Interviewer: The target is a UPF0033 domain-containing protein from unclassified Candidatus Rokubacteria, possibly just one domain of it: MPTVAPRKIDCVGLFCPVPILRVRDALRQMGAGQVLEMVSDDPAAPADMASFLARSGHELLATDRDGTVFRFVVRKSR

The starting binder is an antibody Fv: VH: QVQLQQSGTELVMPGASVKMSCKASGYSFKNSIMHWVKQRPGQGLEWIGSIFPLVRTISHNEKFKGKATLTVDESSSTAYMQLSSLTSEDSAVYFCSREDITNIKEDYWGQGTSVTVSS VL: DIVLTQSPAILSVSPGERVSFSCRASQNVGRFLHWYQQRTNESPRLIIKYANNLISGIPSRFSGSGSGTDFTLSINSVESEDIADYYCQQDLNTPPTFGGGTKLELK

Backbone model:
Amino acid sequence: MPTVAPRKIDCVGLFCPVPILRVRDALRQMGAGQVLEMVSDDPAAPADMASFLARSGHELLATDRDGTVFRFVVRKSR
Amino acid sequence: QVQLQQSGTELVMPGASVKMSCKASGYSFKNSIMHWVKQRPGQGLEWIGSIFPLVRTISHNEKFKGKATLTVDESSSTAYMQLSSLTSEDSAVYFCSREDITNIKEDYWGQGTSVTVSS
Amino acid sequence: DIVLTQSPAILSVSPGERVSFSCRASQNVGRFLHWYQQRTNESPRLIIKYANNLISGIPSRFSGSGSGTDFTLSINSVESEDIADYYCQQDLNTPPTFGGGTKLELK
């Protein structure tokens, strides 16, 4: 199925653990080296993503913040 | 300084093909998605497709599958788009545009390549 | 495809006035809605990303708001250099799509 990289997930309005679960589930459906972008306004998202990435080994390519909205760009490892 | 330099105006016959280029300079090619956009007068803007060199992924608007072929030469930091089986509907300005996935505060567009398909 | 409907097609204003541009999506695009400016004979340029993130070099008189299906671009005090076409664009779903545009002109 042709897809535009990165795959994009809107998690604004969702709270722990839902944003991280959606990231995990999306990454499971992706191939190694593919890129995921997620946006969230959950204050816990930066810490939860850091913990998730440390455990899973996926690479954080970029992170940004604008007010209460956080953005994460992740590359799937293996 | 980031620049996208597109190839020059094309005057072509119906049924022919044209290959245009978009040469990037002044930035890392790795984290950039190169997009191609068509603009006809009165038709607005239409996304053709994109190429992401980091992951070797090409995506097309279904409308342009078979019409547009996207390639990249990483050693020269140049993206290419070939349009085939040209008709008058393909007469337009074609832009390349860089999306930097690591810096949402920046945006870069080429100057456009004008294609005119004569009758 | 997700259809983006911009209204009105033309906005005529005097310098110094506040103006707002409307963009409505046929489906929920979350925060994946971006705004472009295109002056006559120029390439489009991104002015707002993710509904409300102002791009470097764009004057602070520009702002964006909205989420989901209803989005607004605002200029709080229009200047002559702001005369252009304005497009919204979504890239949550493939293909990314643009609205039909709103032309800003001076009275």

Where does it sit?

Designer: Mainly on strands carrying the charged Lys8, Asp10, Glu37, Asp64, Asp66 and Arg71, alongside the hydrophobic Val35, Val39 and Leu61. Target residues have no prefix, while H: and L: mark the binder's heavy and light chains, each numbered sequentially. All structures and outcomes here are computed, not measured.

Interviewer: H:Ser59 rests against Val4 and hydrogen-bonds to its backbone. Does H:S59T give the target a stronger partner?

Designer: No, an equivalent one is predicted, so the starting design stays. Threonine bonds to the backbone of Thr3 instead, which suggests that either small hydroxyl side chain suits this loop.

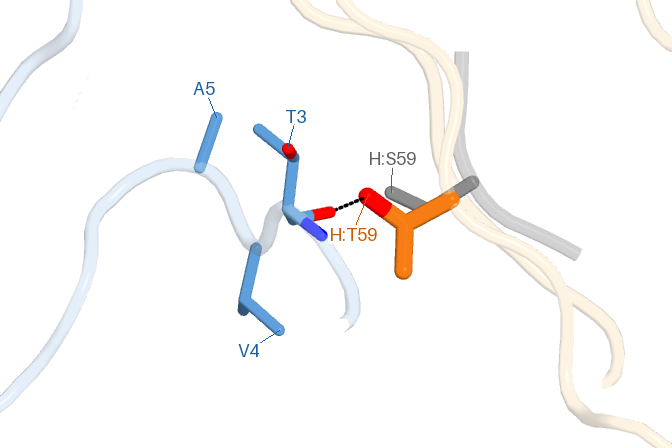
H:S59T beside Thr3, Val4 and Ala5, with the old side chain gray, the new one orange and target residues blue. Here and below, any dashes link polar atoms that lie close in one sampled model; the description keeps to bonds found in a majority of the models.

Interviewer: Next come L:N53K and L:L92Y, where the asparagine touches Asp66 and the leucine touches Lys8. True or false: this design and the start bind about equally?

Designer: False; predicted binding is far worse. No reliable pose emerges, so contacts cannot explain the loss, and neither replacement can be blamed alone.

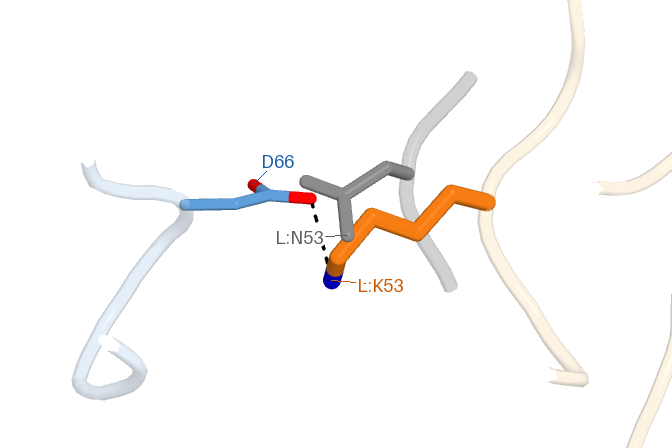
L:N53K beside Asp66.

Interviewer: H:Glu99 lies near the like-charged Glu37, and L:Phe32 covers Lys8, Ile9, Asp10, Glu37 and Val39. What's the verdict on H:E99Q with L:F32D?

Designer: Unfavourable, with much weaker predicted binding and an uncertain pose. Trading a broad ring for a carboxylate near two target acids could outweigh any relief from neutralising the glutamate, though the two effects aren't separated.

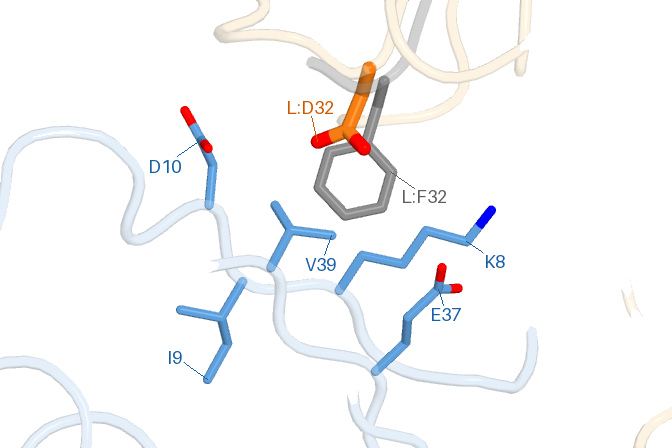
L:F32D laid onto the earlier pose, among Lys8, Ile9, Asp10, Glu37 and Val39.

Interviewer: H:Phe52 leans on Val35, while L:Thr94 only grazes Val4. Say what H:F52D with L:T94R does to the interaction.

Designer: It loosens the modelled interaction, and the binder's placement becomes doubtful. Both replacements put charges beside valines, which may be the cost, but either could be responsible.

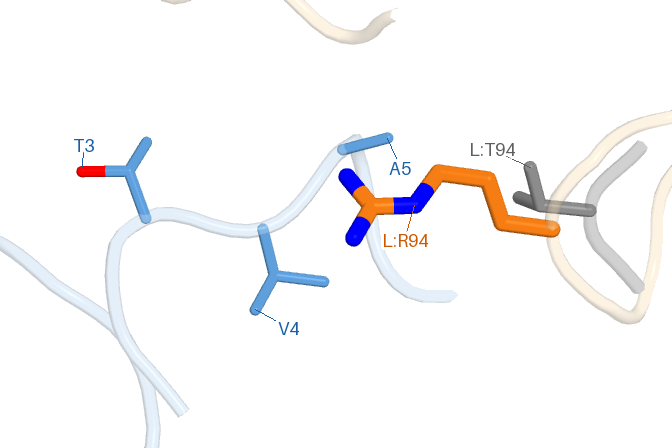
L:T94R near Thr3, Val4 and Ala5.

Interviewer: Back to H:Ser59 and its bond to the Val4 backbone. Is H:S59R an upgrade or a downgrade on the start?

Designer: A large predicted downgrade, with no dependable structure to inspect. Since serine and threonine both fit, I infer that arginine is too long, or its charge unwelcome, so close to the target's backbone.

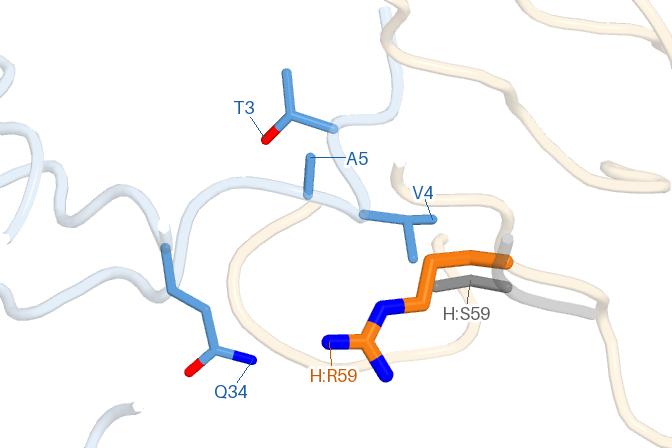
H:S59R with Thr3, Val4, Ala5 and Gln34.

Interviewer: L:Leu92 lies against Lys8. Does L:L92F alone make a stronger partner?

Designer: No, a weaker one is expected, and its contacts are unresolved. Leucine may fit the lysine's hydrocarbon stem better than a rigid ring does. That would also be consistent with the earlier design carrying tyrosine here.

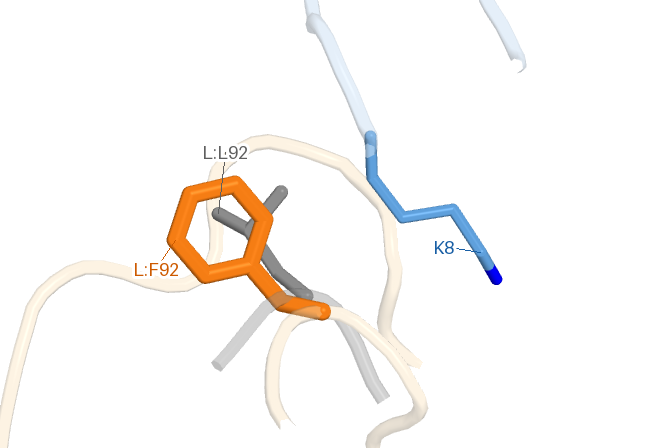
L:L92F beside Lys8.

Interviewer: L:F32K replaces the ring spanning Lys8 to Asp10, Glu37 and Val39. Suppose I claim it binds about as well as the start. True or false?

Designer: False; it is computed to bind far worse, without a settled pose. A positive charge might seem suited to the nearby acids, but designs with either charge here fare badly. The ring's broad, flat surface is probably what matters.

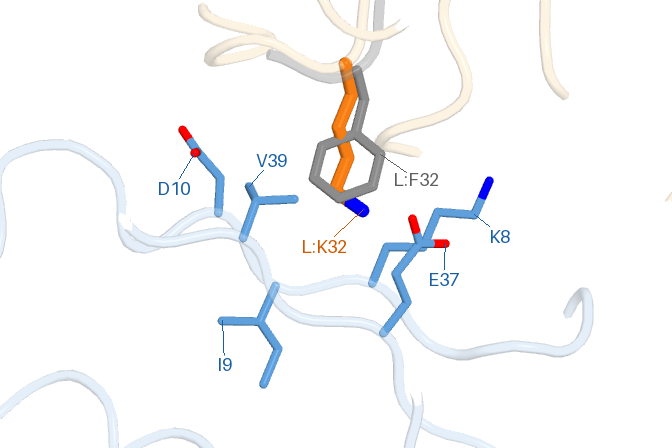
L:F32K laid onto the earlier pose, among Lys8, Ile9, Asp10, Glu37 and Val39.

Interviewer: L:Asn52 just brushes Asp66, and L:Asn53 sits against it. What's the verdict on L:N52D with L:N53R?

Designer: Favourable: predicted binding improves, making this the best design so far, and both replacements carry forward. L:Arg53 still touches Asp66, forms salt bridges with Asp64 and Asp66, and hydrogen-bonds to the Val69 backbone. L:Asp52 puts a like charge near Asp66. Arginine's ability to engage several partners plausibly drives the gain, although it isn't tested alone.

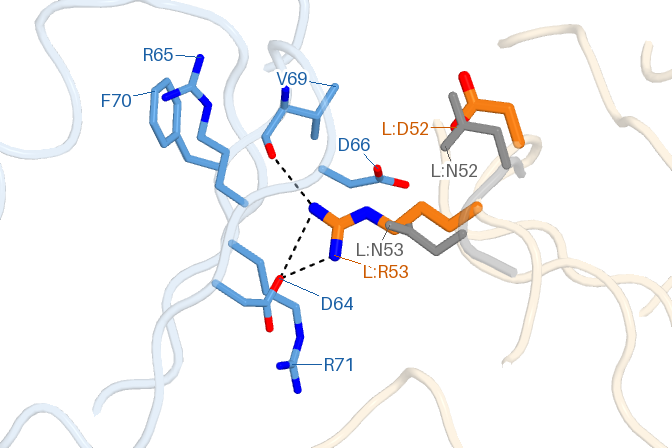
L:N53R and L:N52D with Asp64, Asp66, Val69 and their neighbours.

Interviewer: Now L:R53I replaces that arginine, and L:D91G replaces an aspartate that holds Lys8 through a salt bridge, packing and a backbone hydrogen bond. What does the pair do to the interaction?

Designer: It loosens it greatly in the prediction, leaving no trustworthy pose. Losing salt bridges at two separate places is a likely cause, and glycine may also make its loop floppier.

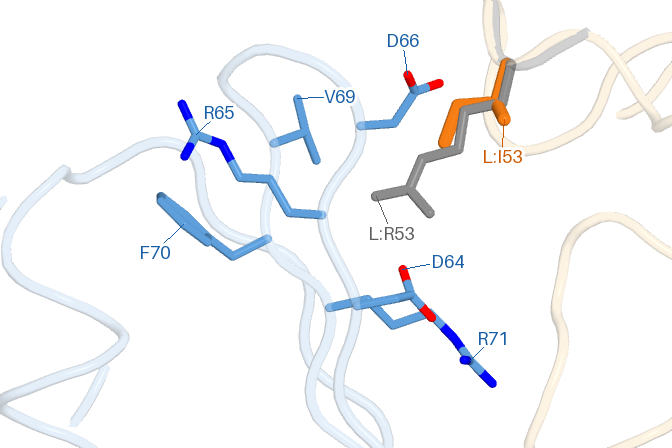
L:R53I laid onto the earlier pose, near Asp64, Asp66 and Val69.

Interviewer: L:Gly30 skims Asp10, next to the patch from Lys8 to Asp10, Glu37 and Val39 under L:Phe32. Is L:G30H with L:F32Y an upgrade or a downgrade?

Designer: A steep downgrade in predicted binding, with the geometry unclear. Tyrosine keeps the ring, so its added hydroxyl may fit poorly, or histidine may crowd a spot that suits glycine. This pair cannot tell us which.

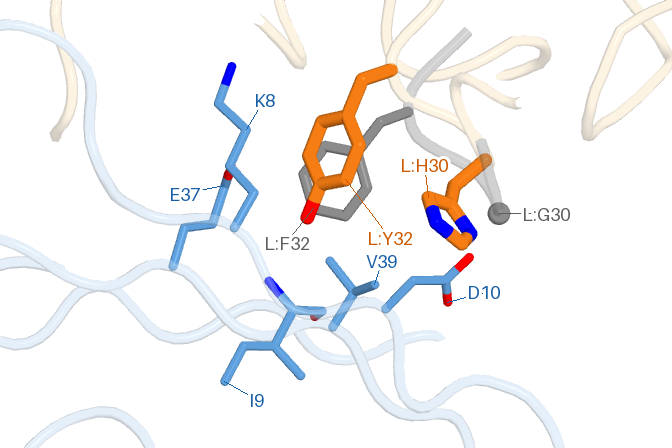
L:F32Y and L:G30H with Lys8, Ile9, Asp10, Glu37 and Val39.

Interviewer: L:Tyr50 hydrogen-bonds to Glu37 and Arg71 and lies against both, plus Val39. Does L:Y50M give the target a stronger partner than the best design so far?

Designer: No, a far weaker one is predicted, and it cannot be placed reliably. Methionine has neither the ring nor the hydroxyl, so it probably cannot serve this charged pair as tyrosine does.

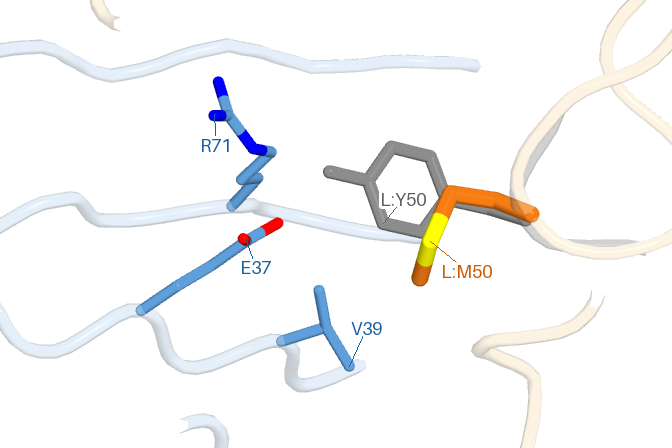
L:Y50M beside Glu37, Val39 and Arg71.

Interviewer: H:Arg56 has no lasting target contact, while H:Ile104 touches Asp64 and Arg71. True or false: H:R56N with H:I104F leaves binding about equal?

Designer: False; predicted binding is far better, and both replacements are kept. H:Phe104 spreads across Asp64, Arg65, Asp66 and Arg71 and makes a backbone hydrogen bond to Asp64, while H:Asn56 finds no steady partner. Elsewhere, Arg71 gains a salt bridge with H:Glu99 and a backbone hydrogen bond with H:Asp100, and H:Ser59 meets Ala5. In exchange, H:Thr102 leaves Ala62, and L:Tyr50 loses its packing against Glu37 and Arg71. The larger ring probably seats its loop better, but a contribution from position 56 remains possible.

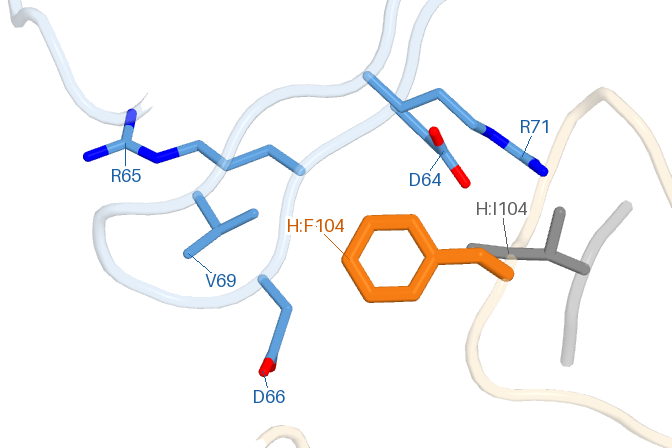
H:I104F with Asp64, Arg65, Asp66, Val69 and Arg71.

Interviewer: H:Thr57 lightly touches Pro2 and Thr3. L:Arg31 lies against Asp10 and Val12, with a backbone hydrogen bond to Asp10. What's the verdict on H:T57S with L:R31L?

Designer: Unfavourable, with much weaker computed binding. H:Ser57 bonds to the Val4 backbone, while L:Leu31 touches Val12 and Val69 but abandons Asp10. The pose shifts, gaining contacts with Pro6 and Ala62 but losing others, including the salt bridge from H:Glu99 to Arg71. The new packing apparently cannot repay the lost polar interactions.

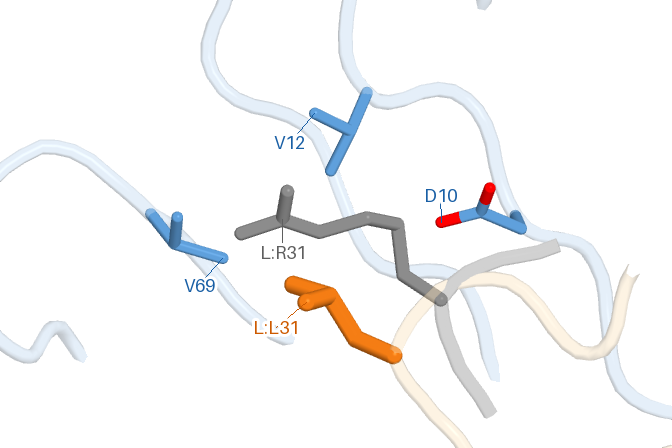
L:R31L near Asp10, Val12 and Val69.

Interviewer: Take L:R31L alone, replacing the same arginine on Asp10 and Val12. Say what that does to the interaction.

Designer: It sharply loosens the modelled interaction, so this replacement is damaging even without H:T57S. Leucine again trades Asp10 for Val69, while L:Phe32 loses Glu37 and L:Thr94 loses Ala5. A long, positive side chain likely suits the acidic Asp10 and helps position the light chain.

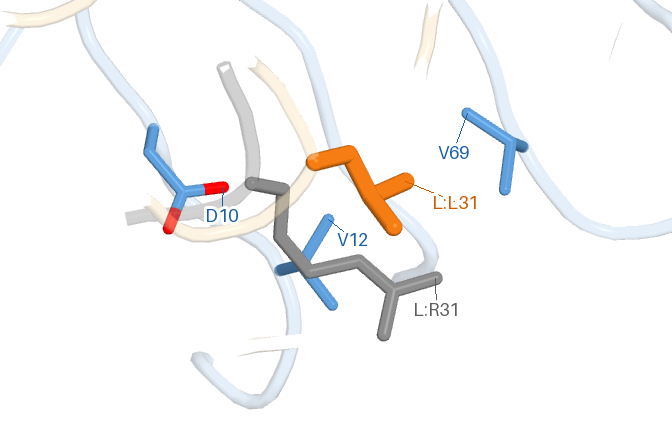
L:R31L as a single replacement, with Asp10, Val12 and Val69.

Interviewer: H:Asp100 makes a backbone hydrogen bond to Arg71. Is H:D100S an upgrade or a downgrade?

Designer: A predicted upgrade, and it is kept. Serine retains that bond, and H:Ile58 gains contact with Met1. The local contacts don't explain the improvement, though shedding a negative charge near an acid-rich surface may help.

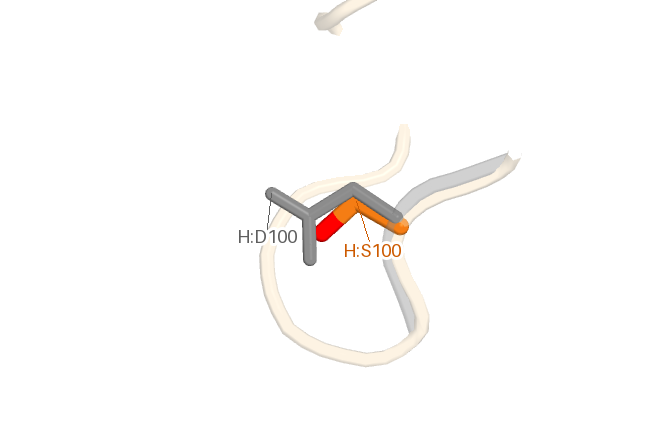
H:D100S, with no target residue close enough to be drawn.

Interviewer: Which design is best overall?

Designer: The one carrying H:R56N, H:D100S, H:I104F, L:N52D and L:N53R. Its interface is confidently modelled, and it is predicted to bind far better than the start: VH: QVQLQQSGTELVMPGASVKMSCKASGYSFKNSIMHWVKQRPGQGLEWIGSIFPLVNTISHNEKFKGKATLTVDESSSTAYMQLSSLTSEDSAVYFCSRESITNFKEDYWGQGTSVTVSS VL: DIVLTQSPAILSVSPGERVSFSCRASQNVGRFLHWYQQRTNESPRLIIKYADRLISGIPSRFSGSGSGTDFTLSINSVESEDIADYYCQQDLNTPPTFGGGTKLELK

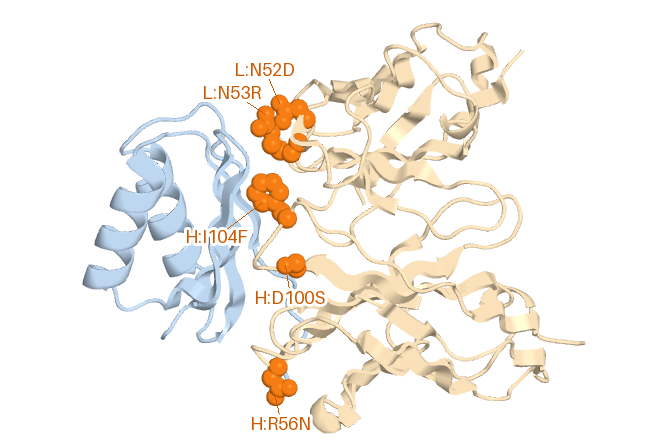
The whole final complex, with the target pale blue, the binder pale orange and side chains that differ from the start as orange spheres.

Interviewer: So what does this target want from a binder?

Designer: The predictions favour aromatic rings laid across its strands: L:Phe32 over Lys8 to Asp10, Glu37 and Val39, H:Phe104 over Asp64 to Asp66 and Arg71, and L:Tyr50 bonded to Glu37. Around these they favour complementary charges, with L:Arg31 at Asp10, L:Arg53 at Asp66 and L:Asp91 at Lys8. H:Phe52 adds hydrophobic contact with Val35. The evidence for H:Phe52, H:Phe104, L:Arg53 and L:Asp91 comes from paired replacements, so it is less direct.

They also favour serine or threonine at H:59, serine over aspartate at H:100, and leucine over a ring at L:92. They argue against a charge at L:32, arginine at H:59, and swapping L:Arg31 or L:Tyr50 for a plain hydrophobic side chain.